# Nanobody swaps against a tail assembly protein

The starting design is a 122-residue nanobody that sits against helices and loops of its target, a tail assembly protein.

Target sequence: MTDEPRIYMRHARALGYCSRGSERLAERVGITYQQFLQEGYPVSLAMQSDNPLLRRAAELALDEWNKENGNG

Starting nanobody: EVQLVESGGGLVQPGRSLTLSCAASGFTFDDEIMGWYRQAPGKQRELVAAIDDFGSDYADSVKGRFTISRDNAKNSIYLQMNSLRPEDTALYYCALWLPIGPSTPGKYYIYWGQGTQVTVSS

Folding the sequences together gives this model.
């Protein structure tokens, strides 16, 4: 049983984000970098954003979650 | 006021290259997002590439052929388009996502340029 799909650091790195870039990404959605590293960020909230790079990270996270949970 | 001015479009043969430029003015470059969209006749506008100071992404159809870059000193982004194909024919738009403010995380003003035409035909 997994929680809802969430963006983690590995999804940000797929877009080329380093630690500094991921810290800025967290700031733009109103959480701390530590919160992002520990908890990730919900795909459902990211999909509501106008930020195209955040939405892409959310798509990668959703694809991964679907594969892991049998949705292909 | 924010302005985006594209240039570099034109008519080229398949397999050739073009570089698009987008010069932005009316704001200070600081961690905003910029990108390129394109719209071919009869199709919906699609994201081609997006970039901020730390990361970038591309549409699958252009990966390996197109490269987005930015020059913060000139407030400009560029799209290097190599190995052009007829299906790349479209009006290419520069876009800017500017954060509304810290009290509205995840919300942006979105600005568009006029577009520059790229036509790939033999």
């Amino acid at each position: 049983m997994t929680d809802e799909p969430r963006i983690y650091m590995r999804h940000a790195r797929a877009l080329g984000y380093c630690s500094r870039g991921s810290e800025r990404l967290a700031e733009r959605v109103g959480i701390t970098y530590q919160q992002f590293l520990q908890e990730g960020y919900p795909v459902s909230l990211a999909m509501q954003s106008d930020n195209p790079l955040l939405r892409r990270a959310a798509e990668l996270a959703l694809d991964e979650w679907n594969k892991e949970n049998g949705n292909g | 006021e924010v302005q985006l001015v594209e240039s570099g479009g034109g008519l080229v043969q398949p397999g050739r290259s073009l570089t698009l430029s987008c010069a932005a003015s009316g704001f200070t470059f600081d961690d905003e997002i910029m990108g390129w969209y394109r719209q071919a006749p009869g199709k919906q506008r699609e994201l081609v590439a997006a970039i901020d100071d730390f990361g970038s992404d591309y549409a699958d159809s252009v990966k390996g052929r197109f490269t987005i870059s930015r020059d913060n000193a000139k407030n400009s982004i560029y799209l290097q388009m190599n190995s052009l194909r007829p299906e790349d024919t479209a009006l290419y738009y520069c876009a800017l996502w500017l954060p509304i403010g810290p009290s509205t995380p995840g919300k942006y003003y979105i600005y568009w340029g006029q577009g520059t035409q790229v036509t790939v035909s033999s």

CDR1 aspartates pair with target Arg24 and Arg28. CDR2 lies across target Tyr17, Leu53 and the helix carrying Arg20, while CDR3 meets the loop around target Asp50. All structures here are computer models, and every effect on binding is predicted from them rather than measured.

## Round 1: Glu32 to Lys

Binder Glu32, in CDR1, has no lasting contact with the target. The swap to Lys probably makes a better binder, by prediction, and the variant becomes the incumbent, the design that further swaps build on.

Lys32 has no lasting contact either. Packing against target Arg28 passes from binder Asp31 to Asp52, but the contacts do not clearly explain the gain.

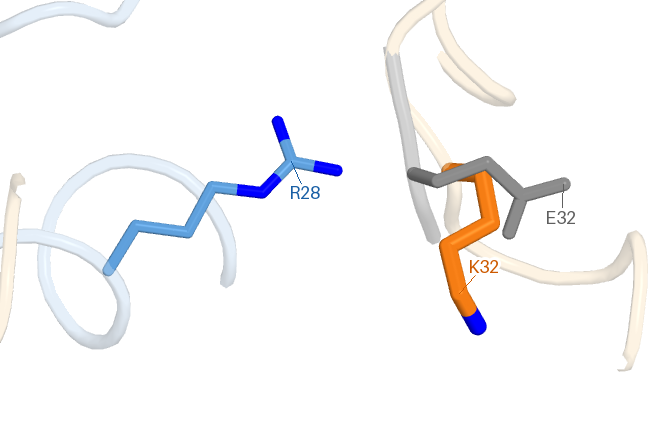
Glu32 to Lys with target Arg28; in close-ups, old side chains are gray, new ones orange and target residues blue. These views use one predicted model apiece and draw its polar contacts as dashes; the description keeps to bonds found in a majority of the models.

## Round 2: Ala50 to Arg, Gly106 to Tyr

Binder Ala50, in CDR2, rests on target Pro52 and Leu53. Gly106, in CDR3, makes backbone hydrogen bonds with target Arg28, Ser49 and Asp50. Predicted affinity drops sharply with these swaps, and the incumbent stays.

The variant cannot be placed reliably on the target. Either large side chain could be crowding a close fit.

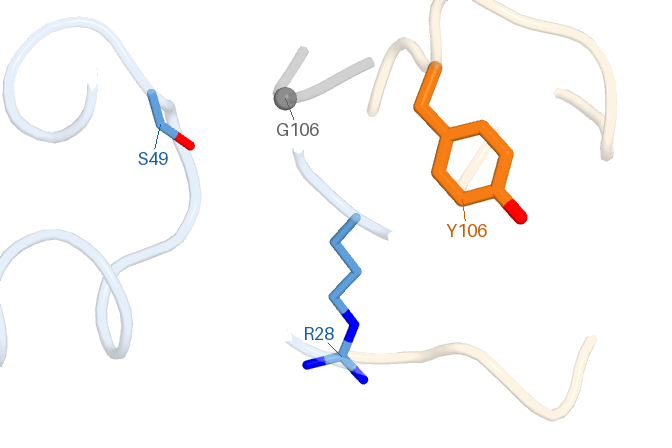
Gly106 to Tyr, overlaid on the earlier design's pose, with target Arg28 and Ser49.

## Round 3: Gly55 to Ile, Tyr109 to His

Binder Gly55, in CDR2, grazes target Leu15, Tyr17 and Leu53, while Tyr109, in CDR3, has no regular partner. With both swaps applied, modelled binding is greatly enhanced, and both carry forward.

Ile55 nestles against target Tyr17, Gly21, Leu25 and Leu53, and binder Asp53 gains salt bridges to target Arg24 and Arg28. His109 stays unengaged. Covering that hydrophobic patch is the likely benefit, though neither swap is tested alone.

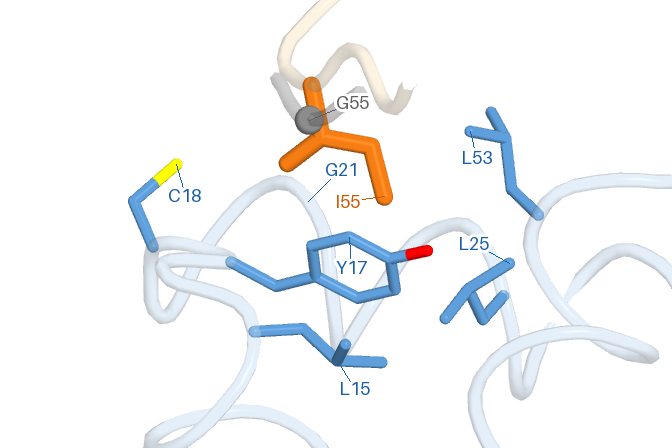
Gly55 to Ile with target Tyr17, Gly21, Leu25 and Leu53.

## Round 4: Lys107 to Arg

Binder Lys107, in CDR3, hydrogen-bonds to the backbone of target Gln48. Between the incumbent and the Arg variant, neither is predicted to bind clearly better, so Lys stays.

Arg107 forms a salt bridge with target Asp50 instead, apparently trading one polar contact for another of similar worth.

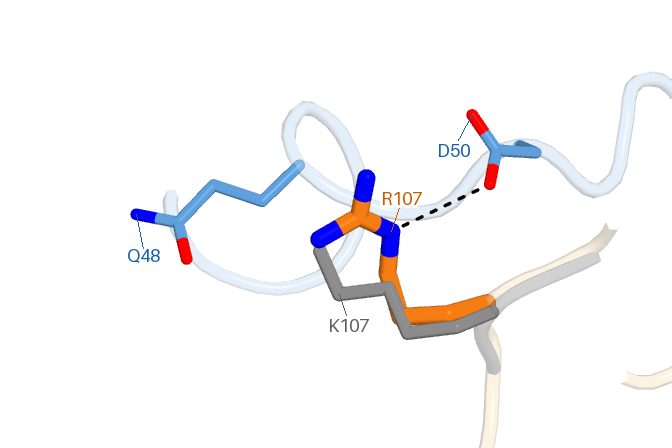
Lys107 to Arg with target Gln48 and Asp50.

## Round 5: Ile51 to Tyr, Phe54 to Gln

In the binder's CDR2, Ile51 brushes target Leu53, and Phe54 lies against target Arg20, Gly21 and Arg24. With these swaps in place, computed binding falls steeply, and both are dropped.

Tyr51 remains peripheral, and Gln54 only skims target Cys18 and Arg20. Glycine leaves room on a helix surface for a flat ring, so losing Phe54 is a plausible cost, although Tyr51 may contribute.

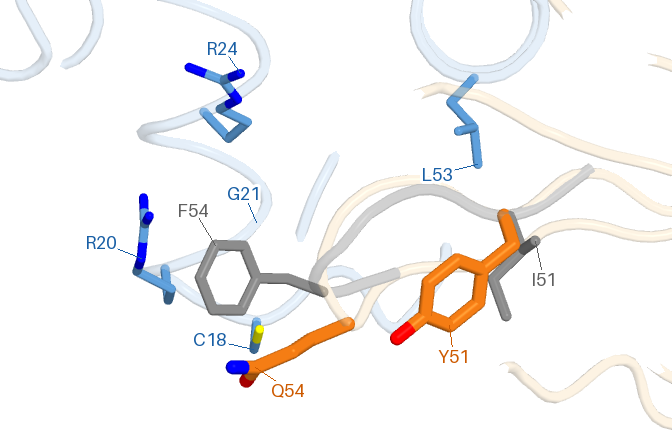
Phe54 to Gln and Ile51 to Tyr with target Arg20, Gly21, Arg24 and Leu53.

## Round 6: Lys32 to Glu, His109 to Asn

Neither Lys32 nor His109 of the binder touches the target consistently. If these swaps go ahead, the incumbent is expected to be the better binder, so it stays.

Glu32 gains a salt bridge to target Arg28, Asn109 finds no partner, and binder Gly106 loses its backbone bond to target Asp50. The result agrees with round 1 and suggests that an added salt bridge need not bring a net gain.

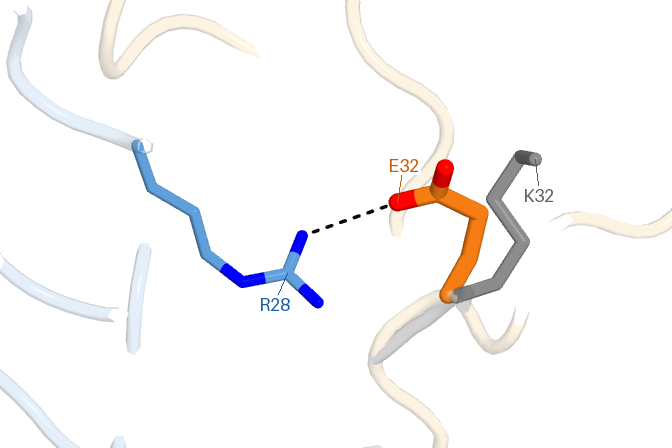
Lys32 to Glu with target Arg28.

## Round 7: Phe54 to Met, Ile55 to Leu

Binder Phe54 covers target Arg20, Gly21 and Arg24, and Ile55 covers target Tyr17, Gly21, Leu25 and Leu53. The prediction marks this variant as probably a much worse binder, and it is set aside.

Met54 misses target Arg24, while Leu55 keeps all of isoleucine's partners. Both replacements are hydrophobic, so shape seems to matter: the flat ring, the branching near the backbone, or both.

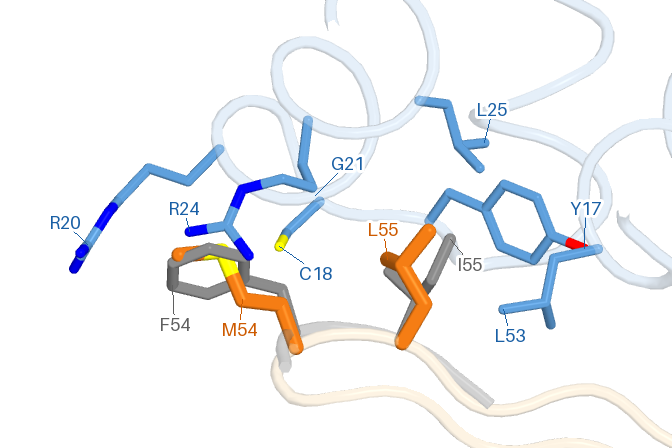
Ile55 to Leu and Phe54 to Met with target Tyr17, Arg20, Arg24, Leu25 and Leu53.

## Round 8: Phe54 to Asp, Pro105 to Phe

Binder Phe54 sits on the target's Arg20 helix, and Pro105, in CDR3, leans on target Val29. Predicted affinity goes down, and the incumbent holds.

Asp54 forms a salt bridge with target Arg20, while Phe105 hardly reaches target Arg28, which loses bonds to binder Asp53 and Gly106. The new charge pair probably cannot repay the lost contacts.

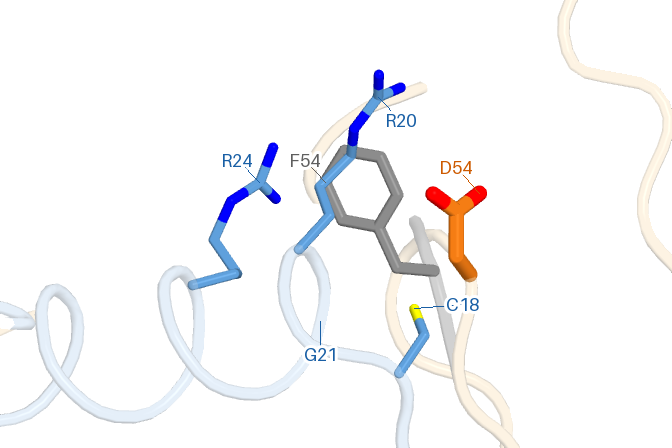
Phe54 to Asp with target Cys18, Arg20, Gly21 and Arg24.

## Round 9: Asp57 to Ala, Lys107 to Arg

Binder Asp57, in CDR2, touches target Tyr17 and forms a salt bridge with target Arg56. Lys107 bonds to the backbone of target Gln48. With both swaps applied, predicted binding is enhanced, and the variant becomes the incumbent.

Ala57 keeps both neighbors without the bridge, and Arg107 only grazes target Asp50. Target Arg56 gains a bond to the backbone of binder Tyr58 and is no longer near the like-charged binder Lys63. Since Arg107 alone is neutral in round 4, Ala57 likely drives the gain, perhaps by letting that target arginine settle differently.

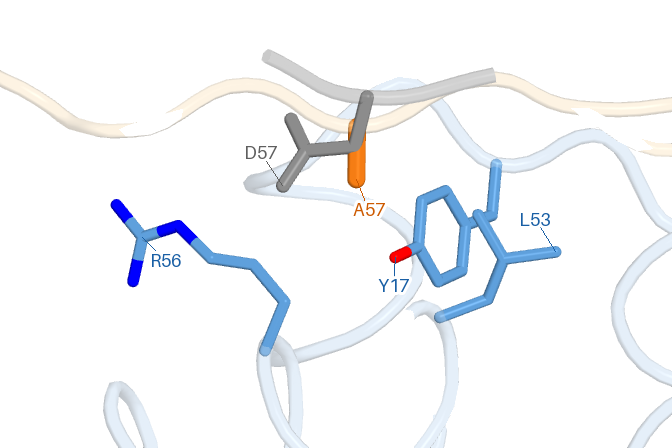
Asp57 to Ala with target Tyr17, Leu53 and Arg56.

## Round 10: Asp52 to Leu

Binder Asp52, in CDR2, makes a salt bridge with target Arg28 and touches target Leu53. Of the incumbent and the Leu variant, the better predicted binder is the incumbent, by a wide margin.

Leu52 touches both residues but cannot pair with a charge, and binder Asp31 loses its bridges to target Arg24 and Arg28. This lone swap suggests that Asp52 anchors a wider charged network.

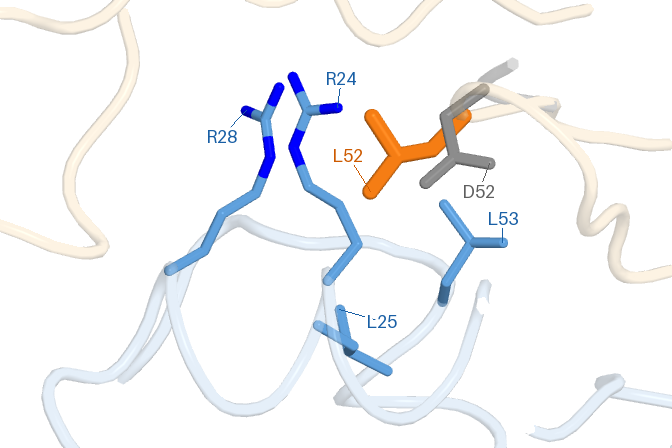
Asp52 to Leu with target Arg24, Leu25, Arg28 and Leu53.

## Round 11: Ile51 to Phe, Phe54 to Asp

Binder Ile51 just reaches target Leu53, and Phe54 spans target Arg20, Gly21 and Arg24. With these swaps in place, modelled binding falls a long way, and neither is kept.

Phe51 adds no contact, and Asp54 again pairs with target Arg20, as does binder Asp53. Charge pairing appears a poor substitute for the ring, and bulk at position 51 may also disturb CDR2.

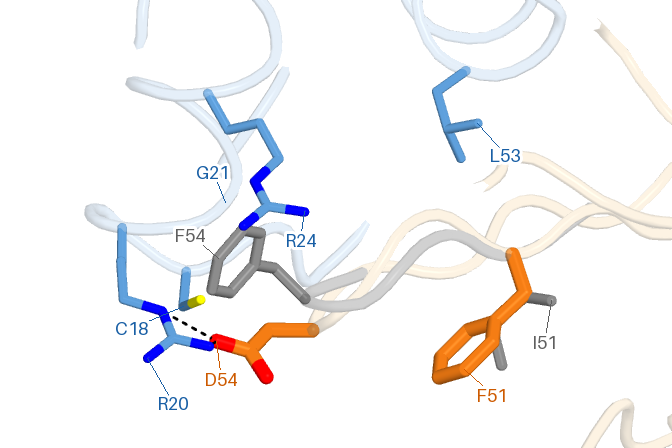
Phe54 to Asp and Ile51 to Phe with target Arg20, Gly21, Arg24 and Leu53.

## Round 12: Ile51 to Leu, Ile55 to Arg

Binder Ile51 skims target Leu53, while Ile55 occupies the patch around target Leu25. Should both swaps go ahead, the incumbent is expected to bind far better than the variant, so it remains.

Leu51 is still marginal. Arg55 shifts to target Gly16 and Tyr17 and bonds to the backbone of target Leu15. Its charge probably suits the hydrophobic patch poorly.

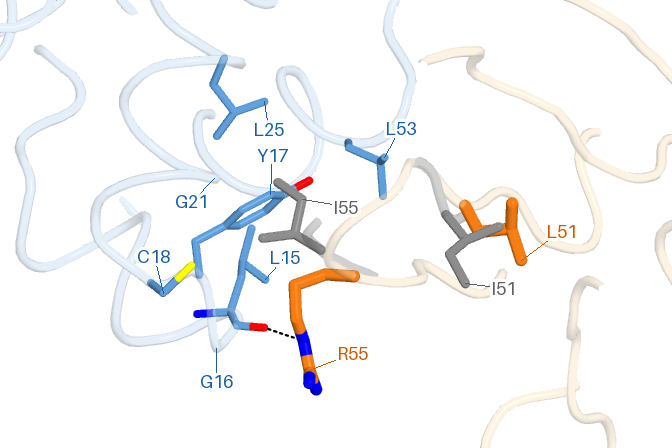
Ile55 to Arg and Ile51 to Leu with target Leu15, Gly16, Tyr17, Leu25 and Leu53.

## Round 13: Phe54 to Tyr, Ala57 to Val

Binder Phe54 lies along the target's Arg20 helix, and Ala57 meets target Tyr17 and Arg56. As modelled, this variant is probably a worse binder, and it is not kept.

Tyr54 preserves the ring's contacts, Val57 trades target Tyr17 for Leu53, and binder Ile55 loses target Leu25. Extra bulk at either site may nudge CDR2 out of place.

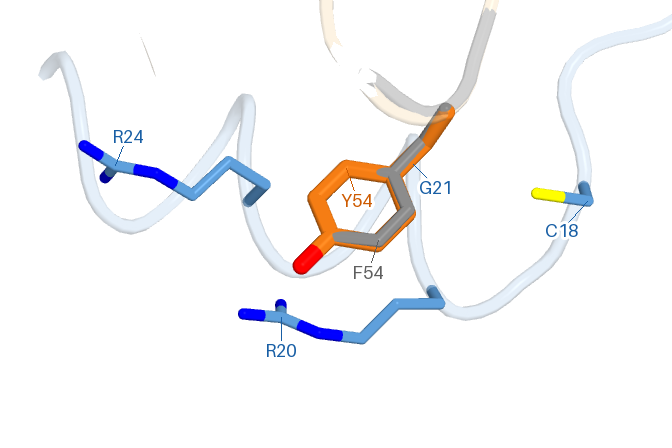
Phe54 to Tyr with target Cys18, Arg20, Gly21 and Arg24.

## Round 14: Asp31 to Trp, Pro105 to Tyr

Binder Asp31, in CDR1, forms salt bridges with target Arg24 and Arg28, and Pro105 rests on target Val29. Computed affinity goes down, leaving the incumbent in place.

Trp31 retains only a backbone bond to target Arg28, and Tyr105 has no settled contact. The lost bridges, the lost proline packing or both could be responsible.

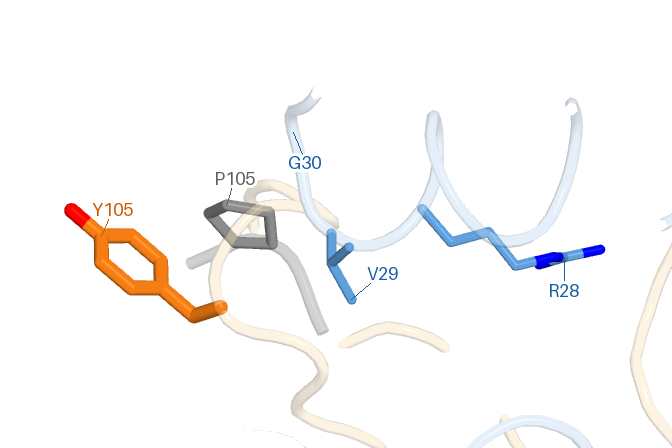
Pro105 to Tyr with target Arg28, Val29 and Gly30.

## Round 15: Ser56 to Thr, Tyr108 to His

Binder Ser56, in CDR2, lightly touches target Leu15, Tyr17 and Leu53. Tyr108, in CDR3, lies against target Asp50 and Asn51, with a backbone bond to the former. With both swaps applied, predicted binding is reduced, and the incumbent stays.

Thr56 and His108 keep the same partners, so the contacts leave this loss unexplained.

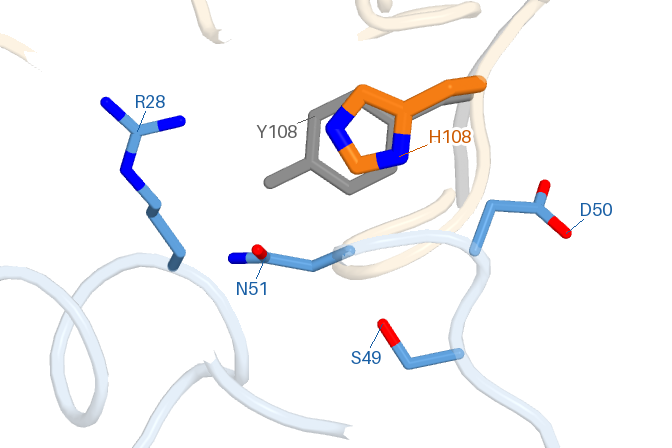
Tyr108 to His with target Arg28, Ser49, Asp50 and Asn51.

## Round 16: Ala50 to Glu, Ala57 to Val

Binder Ala50 sits against target Pro52 and Leu53, and Ala57 against target Tyr17 and Arg56. Of the two designs, the incumbent is by far the better predicted binder.

No dependable placement emerges for the variant. Val57 still allows one in round 13, so suspicion falls on Glu50, a larger, charged residue facing a nonpolar surface, like the arginine in round 2.

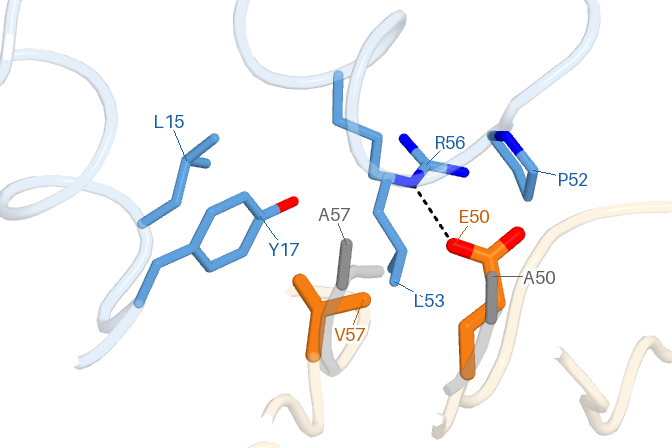
Ala57 to Val and Ala50 to Glu with target Tyr17, Pro52, Leu53 and Arg56.

## Final design: Glu32 to Lys, Gly55 to Ile, Asp57 to Ala, Lys107 to Arg, Tyr109 to His

The round 9 design is the best overall. It is predicted to bind far better than the start, with moderate confidence in its modelled interface.

Final nanobody: EVQLVESGGGLVQPGRSLTLSCAASGFTFDDKIMGWYRQAPGKQRELVAAIDDFISAYADSVKGRFTISRDNAKNSIYLQMNSLRPEDTALYYCALWLPIGPSTPGRYHIYWGQGTQVTVSS

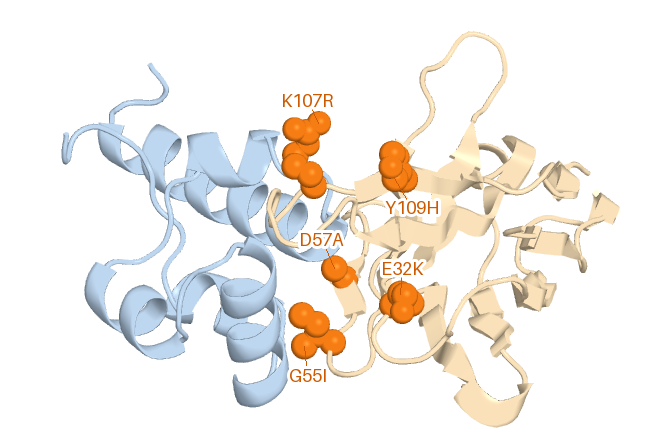
The final complex, with the target pale blue, the binder pale orange and side chains that differ from the start as orange spheres.

## What this target wants from a binder

The predictions favor a closely fitted hydrophobic CDR2 with acidic residues beside it. Binder Phe54 lays a ring over target Arg20, Gly21 and Arg24, and Ile55 fills the patch formed by target Tyr17, Leu25 and Leu53. Small alanines suit binder positions 50 and 57. Binder Asp52 and Asp31 pair with target Arg28, the latter also with Arg24, and the evidence is clearest for Asp52.

In CDR3, the favored design holds the target's Asp50 loop through Trp97, Tyr108 and the Gly106 backbone, with Pro105 on target Val29. Lys is preferred to Glu at binder position 32, for no evident structural reason.

The predictions argue against replacing binder Asp52 or Phe54, putting large charged residues at 50 or 55, and adding aromatic bulk at 51, 105 or 106. Most of that evidence comes from paired swaps, so individual blame is uncertain. Variants that give up close packing for a new salt bridge or hydrogen bond are generally predicted to bind worse.